# Reading the interface of a minibinder for the flavin reductase RutF

An arginine on a helix of the flavin reductase RutF meets our starting binder in two ways, hydrogen bonding to its backbone and pairing with one of its aspartates. This target is a Pseudomonadota NADH-FMN oxidoreductase of the DIM6/NTAB family, possibly shown as a single domain. Every structure and change in binding here comes from computer prediction, with nothing measured at the bench.

Target: MPHFDSLELRRTLGQFATGVAIVTVRTADGGWAGMTINSFAALSLEPPLITWAVGLHSPNCALYETATHFAINVLASDQVELSRRFASAVPDKFAGLDCEPGLGGAPLLRGCIACFQCSTEHCLPGGDHTLIVGRVEAIERGSGAPLLFWGGDYRYVASA

Starting binder, 89 residues: GDDDDDESDDERARRVIRKLIKFLKLQVKVASDDFELHIAIQNVIEVLRHFGIKELAEEAQKILDEKGGIDIDEAAEEILKALEKALKS

Predicted complex (target, then binder):
Amino acid sequence: MPHFDSLELRRTLGQFATGVAIVTVRTADGGWAGMTINSFAALSLEPPLITWAVGLHSPNCALYETATHFAINVLASDQVELSRRFASAVPDKFAGLDCEPGLGGAPLLRGCIACFQCSTEHCLPGGDHTLIVGRVEAIERGSGAPLLFWGGDYRYVASA
Amino acid sequence: GDDDDDESDDERARRVIRKLIKFLKLQVKVASDDFELHIAIQNVIEVLRHFGIKELAEEAQKILDEKGGIDIDEAAEEILKALEKALKS
Repeated sequence: MPHFDSLELRRTLGQFATGVAIVTVRTADGGWAGMTINSFAALSLEPPLITWAVGLHSPNCALYETATHFAINVLASDQVELSRRFASAVPDKFAGLDCEPGLGGAPLLRGCIACFQCSTEHCLPGGDHTLIVGRVEAIERGSGAPLLFWGGDYRYVASA
Repeated sequence: GDDDDDESDDERARRVIRKLIKFLKLQVKVASDDFELHIAIQNVIEVLRHFGIKELAEEAQKILDEKGGIDIDEAAEEILKALEKALKS
């Protein structure tokens, strides 16, 4: 039996600072979907692989598990409102956004500090999440400071 | 005029709030880290805004902004109380 409960685990996990990203996909019906994540991680350079995870209780979990392509849009420090927009299940999340379709039709968000365009390599069980392994097919590096998350809230890189 | 569809909007708002309470209670139990719980709370706020329940949305946003970086679980519980109070009024 573990020496901690779920609340203690969650609080301890929150001590690991992360970036913030939006995963975007083209849906089977020809539309677009996206969700805010902090689970993006590098995996391999050869072959070029990354990971992220979608919660089994997340709305539209199956949509991300079955997508053949996706983009990881790594957010800049001035993009908190995009993070909030893509945290929700409300319709029209892409209305008014200047997006370009990428590989597999996945929409690419503007102003991000990095973009990884991926094909889905594996979906693996990860307890209460599905671990998604993506093969990186294209990259773009933007500019600016990252949007960060630590200790339950958004954080920002301090100026020098 | 003034009295046409407010009753229908109020019934819809109450249904939305009930669904958000169920959603957030679940997320308090199953969110795997502070990020997921924060995102779940932000989803509640954005849904409230979308359905025009603006005062409650801004109250919830204020709670998240003030307490999320201190204790996200306390922020979630306070927001649940605010949602439940809105149904009882």

That arginine is the target's Arg10. Most other contacts come from the binder's second helix. We compare each mutant with the reference, the best design so far.

## E36Q

If the reference acquires E36Q, which way does predicted binding move?

Result: Downward, most likely. Binder Glu36, on the second helix, hydrogen bonds to target His129, and glutamine does too. The contacts alone don't explain the loss, though the acid may make a better partner for histidine. We keep Glu36.

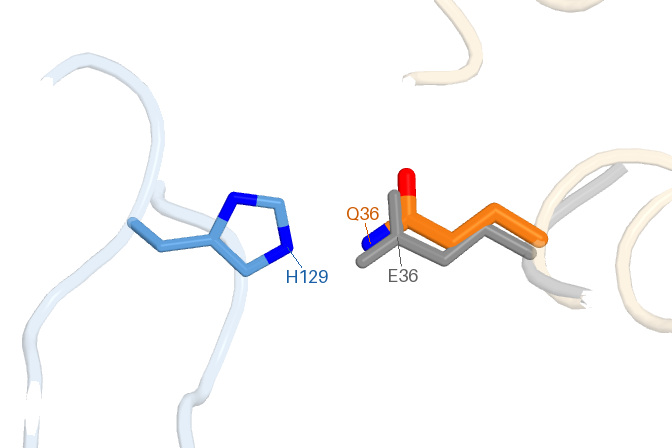
E36Q beside target His129, with the old side chain gray, the new one orange and target residues blue. The close-ups each come from a single predicted structure, whose polar contacts are dashed; the discussion ignores those that don't recur across predictions.

## E36H/N43T/G69A

Is E36H/N43T/G69A harmful or helpful?

Result: Very harmful, the prediction suggests. No reliable bound arrangement emerges, so we have no new contacts to read. In the reference, binder Glu36 bonds to target His129, binder Asn43 rests on target Ser88 and bonds to the Ala89 backbone, and the binder's loop residue Gly69 grazes the surface. Any of the substitutions could be responsible.

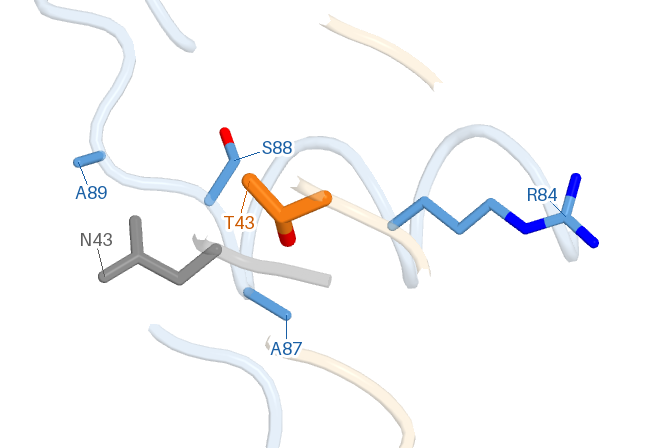
N43T near target Arg84, Ala87, Ser88 and Ala89.

## D34E

Is binding better after D34E, or not?

Result: Better, as modelled. Binder Asp34, at the start of the second helix, only skims the target. Glutamate lies against target Arg10, Gly14 and Gly152 and hydrogen bonds to the Gly152 backbone. The charge is unchanged, so the extra methylene probably supplies useful reach. This mutant becomes the reference.

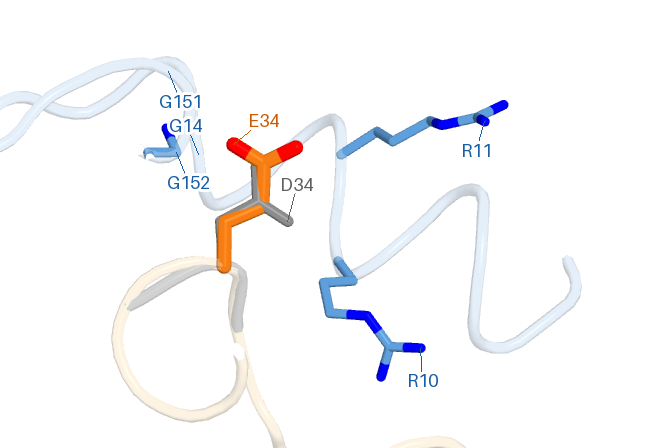
D34E among target Arg10, Arg11, Gly14, Gly151 and Gly152.

## F35R/E36W/N43H

Does F35R/E36W/N43H give better affinity than the reference has?

Result: No, far poorer predicted affinity, with no dependable placement on the target. Binder Phe35 normally nestles among target Val20, Thr36, Ile37, Asn38 and Phe149. Burying a charge in that largely nonpolar pocket should be costly, but the binder also gives up Glu36 and Asn43, both hydrogen-bonding residues, so we cannot apportion the damage.

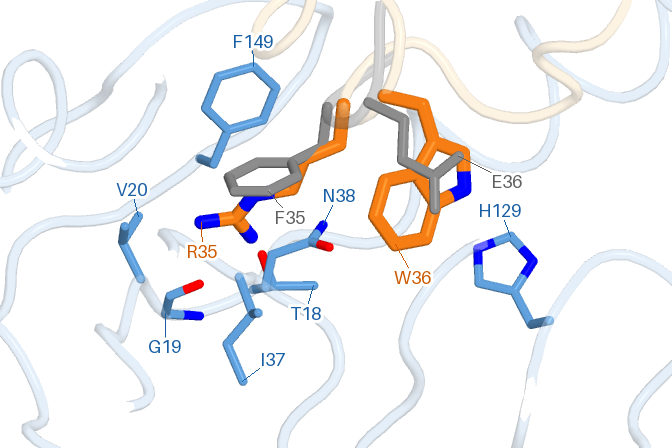
F35R and E36W laid onto the earlier design's pose, near target Val20, Ile37, Asn38, His129 and Phe149.

## E34N/F35L/Q42A

Can you tell whether E34N/F35L/Q42A improves or worsens binding?

Result: It worsens predicted binding greatly, and the model cannot settle on a complex. All three binder side chains shrink: Glu34 had reached target Gly152, Phe35 had occupied the pocket, and Gln42 had rested on target Arg84 and Ala87. Together they may leave too little to seat the helix.

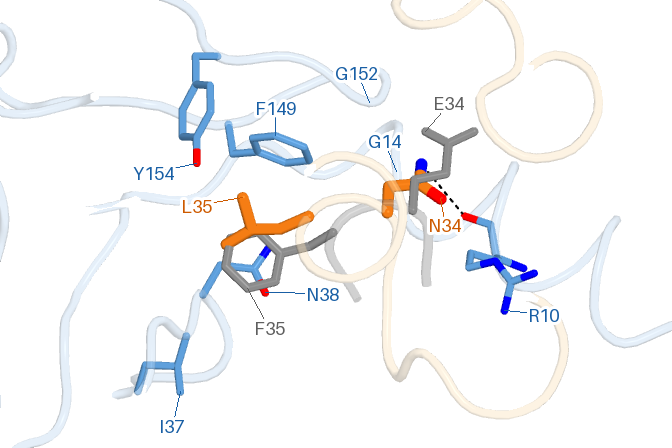
F35L and E34N with target Arg10, Gly14, Ile37, Asn38, Phe149 and Gly152.

## V30Y/I39M/G68A

We need a binder at least as good as the reference. Does V30Y/I39M/G68A clear that bar?

Result: Yes, and it is predicted to surpass it. Binder Tyr30, on the first helix, keeps valine's contact with target His57, which binder Leu26 now joins. Binder Met39 keeps isoleucine's partners, target Thr36 and Ala87. In a binder loop, Ala68 presses on target Asp153, which glycine only brushed.

Closer packing may outweigh two losses: the salt bridge from binder Asp65 to target Arg84, and binder Gly69's backbone bond to target Arg155. No substitution can claim the gain alone, and all three enter the reference.

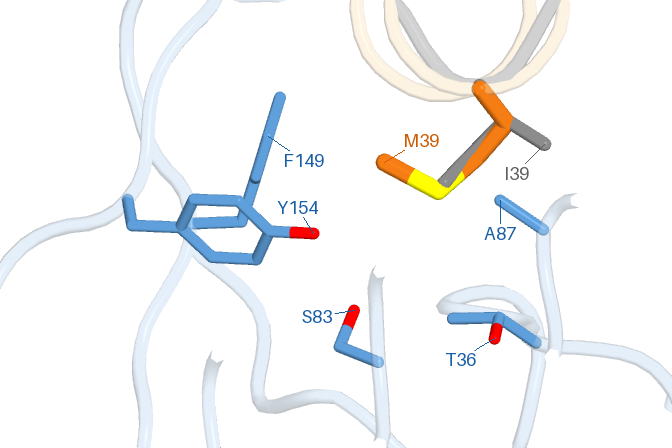
I39M near target Thr36, Ser83, Ala87, Phe149 and Tyr154.

## F23Y/F35Y/A68R

Suppose the reference acquires F23Y/F35Y/A68R. Where does binding go?

Result: Sharply downward, by prediction. Binder Tyr23 touches target Pro59 as phenylalanine did. Binder Tyr35 keeps the pocket contacts and adds hydrogen bonds to target Thr36 and the Ile37 backbone. Binder Arg68 forms a salt bridge with target Asp153 but approaches the like charge of Arg84, and binder Leu26 leaves target His57.

New bonds need not mean a better design. Burying a hydroxyl or bringing arginines together may cost more than the bonds repay.

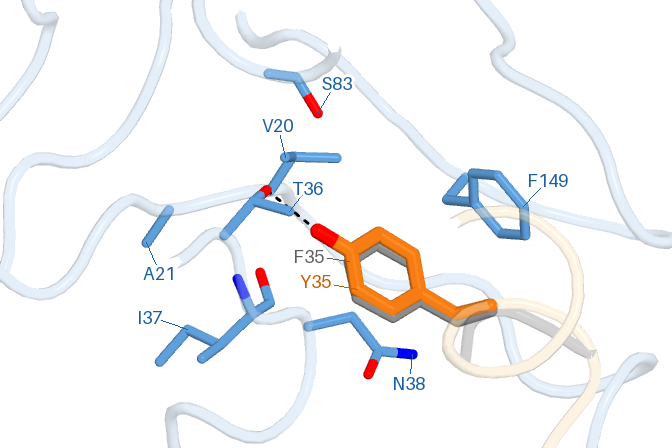
F35Y among target Val20, Thr36, Ile37, Asn38 and Phe149.

## D73E

Does D73E help or harm?

Result: Neither, apparently, in the model. Binder Asp73, on the fourth helix, touches target Leu7 and forms salt bridges with Arg10 and Arg11. Glutamate retains Leu7 and Arg10 but lets go of Arg11. Either acid seems to suit this positive patch, and the reference stands.

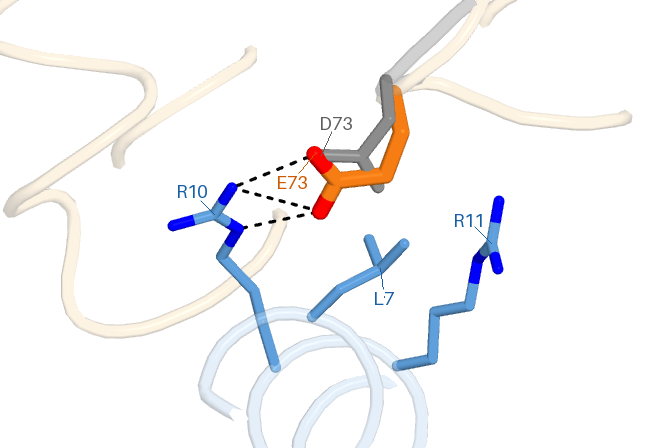
D73E beside target Leu7, Arg10 and Arg11.

## S32V/H38F/Q42V

After S32V/H38F/Q42V, is binding better or not?

Result: Yes, it is computed to be better. In the loop before the binder's second helix, Val32 sits against target His129, which serine hardly reached. Binder Phe38 keeps histidine's contacts with target Phe149 and Tyr154, giving up Asp153 and a bond to the Gly152 backbone. Binder Val42 covers target Arg84 and Ala87, as glutamine did.

Target Arg84 gains a salt bridge from binder Glu46 and a hydrogen bond from binder Gln61, although binder Arg49 draws close and binder Asp33 leaves target Leu13. Nonpolar side chains plausibly suit these rings and hydrocarbon surfaces, but we cannot separate their contributions. This is our new reference.

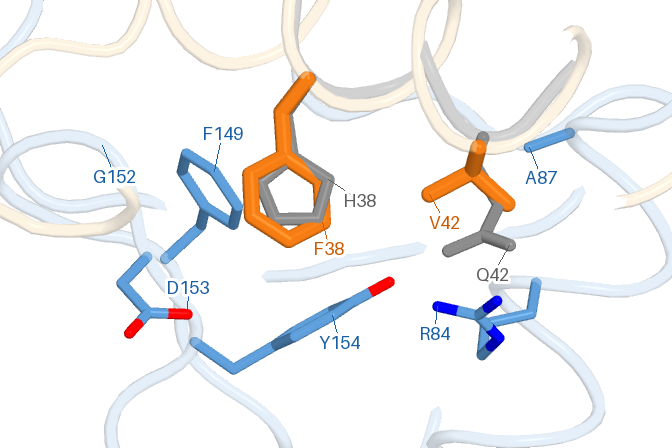
H38F and Q42V with target Arg84, Ala87, Phe149, Gly152, Asp153 and Tyr154.

## F35L/E46R/D73N

Does F35L/E46R/D73N have better affinity than the reference?

Result: No, its expected affinity is poorer. Binder Leu35 no longer reaches target Val20 or Thr36. Binder Arg46 still touches target Ser88 but forfeits the Arg84 salt bridge, and binder Asn73 trades its salt bridge with target Arg10 for a hydrogen bond. An underfilled pocket and weaker charge pairing are both plausible causes.

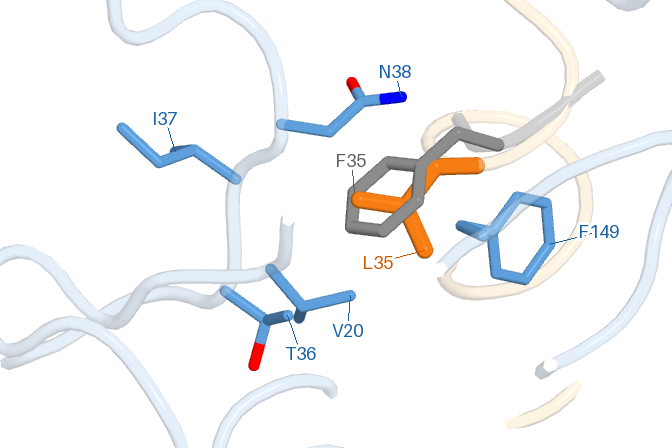
F35L among target Val20, Thr36, Ile37, Asn38 and Phe149.

## L26I/D33N/E58K

Will L26I/D33N/E58K improve binding or worsen it?

Result: Neither; the prediction looks neutral. Binder Ile26 sits more firmly on target His57, while binder Asn33 loses aspartate's hydrogen bond to target Asn38. Binder position 58, on the third helix, has no lasting target contact with either charge. Small effects may cancel, and we keep the reference.

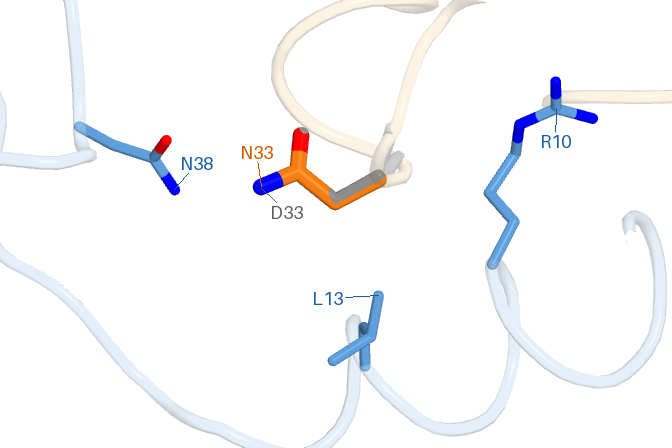
D33N near target Arg10, Leu13 and Asn38.

## D73E

Is D73E at least as good as the present reference?

Result: Yes, it is predicted to match it. Here binder Asp73 touches target Leu7 and pairs only with Arg10. Glutamate adds a salt bridge to Arg11, while binder Glu34 slips off target Gly14. Again length seems to matter little, and Asp73 stays.

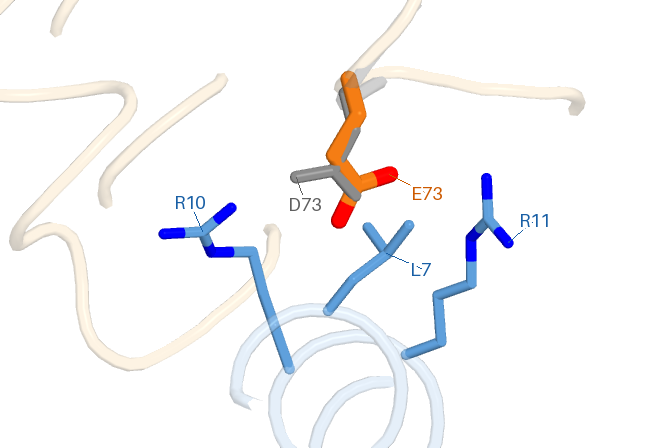
D73E with target Leu7, Arg10 and Arg11.

## D33N

If the reference takes D33N alone, which direction does binding move?

Result: Probably nowhere; the prediction stays flat. This time the binder's asparagine preserves aspartate's hydrogen bond to target Asn38. The charge at this loop position appears dispensable, but removing it earns no place in the reference.

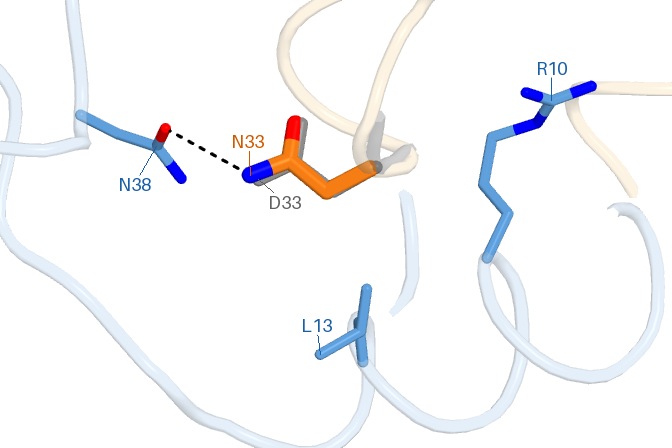
D33N beside target Arg10, Leu13 and Asn38.

## L37R/F38N/I45L

Is L37R/F38N/I45L helpful or harmful?

Result: Severely harmful, as computed. Binder Leu37 lies against target Arg10, so arginine here sets like charges together. The backbone bonds from binder Val28 and Ala31 to Arg10 vanish, as does binder Glu34's contact with it. Binder Asn38 gains a bond to the target's Gly152 backbone but loses Tyr154, and binder Leu45 drops isoleucine's faint contact with target Arg84. Repulsion and lost aromatic packing are the likely suspects.

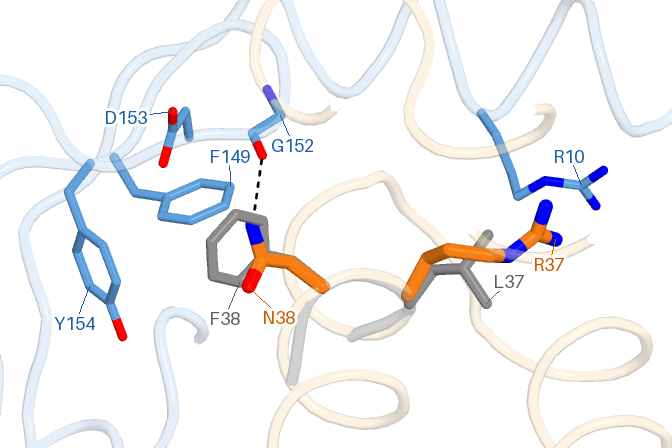
F38N and L37R with target Arg10, Phe149, Gly152, Asp153 and Tyr154.

## I72L

Does I72L make binding better?

Result: Not better; predicted binding is essentially unchanged. Binder Leu72, on the fourth helix, settles against target Gly152, which isoleucine only grazes. This small contact seems to add little, so Ile72 stays.

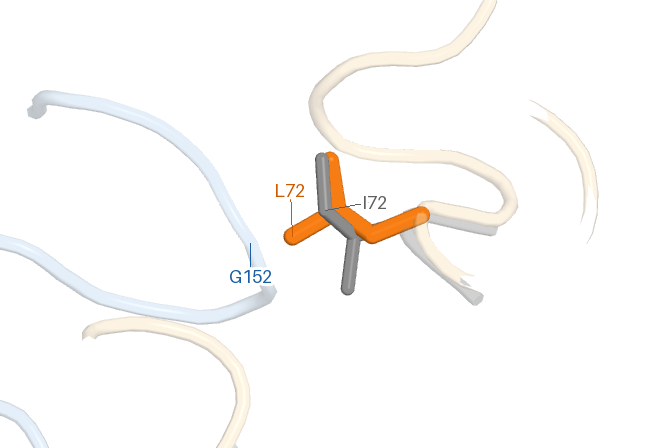
I72L beside target Gly152.

## V42W/G69H/D73V

Does V42W/G69H/D73V offer better affinity than the reference?

Result: No, much poorer modelled affinity. Binder Trp42 keeps target Arg84 but loses Ala87, and binder Glu46's salt bridge to Arg84 disappears, perhaps through crowding. Binder His69 loses glycine's backbone bond with target Gly152. Binder Val73 still touches target Leu7 but cannot pair with Arg10. Any of these losses could contribute.

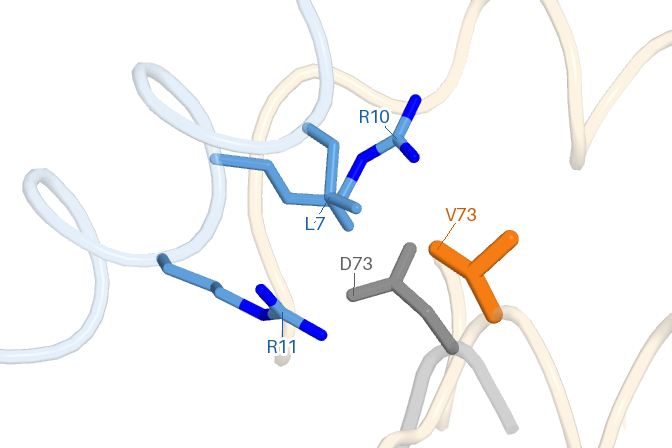
D73V near target Leu7, Arg10 and Arg11.

## What this target wants

The best design carries V30Y/S32V/D34E/H38F/I39M/Q42V/G68A. It is predicted to bind far better than the start, with a confidently modelled interface.

Final binder: GDDDDDESDDERARRVIRKLIKFLKLQVKYAVDEFELFMAIVNVIEVLRHFGIKELAEEAQKILDEKAGIDIDEAAEEILKALEKALKS

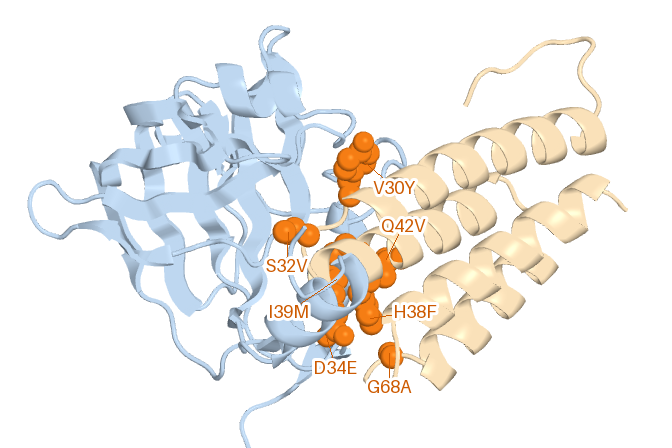
The final complex, with the target pale blue, the binder pale orange and side chains that differ from the start as orange spheres.

The predictions favor a nonpolar face on the binder's second helix: Phe35 in the pocket by target Val20 and Phe149, Phe38 against target Phe149 and Tyr154, and Met39 and compact Val42 over target Ala87. Binder Tyr30, Val32 and Ala68 extend the packing. The evidence for these comes from combined substitutions.

Around that face, they favor acids. Single substitutions support binder Glu34, which reaches target Gly152, and Glu36, facing target His129. Either acid serves at binder position 73, opposite target Arg10. The best design also keeps Glu46 paired with target Arg84, and Asn43 and Gly69 bonded to the target's backbone.

Avoid, on these predictions, replacing binder Phe35, adding positive charge near target Arg10 or Arg84, and putting bulky residues at binder positions 42 and 69. Every mutant that does so fares worse, though always with other substitutions alongside.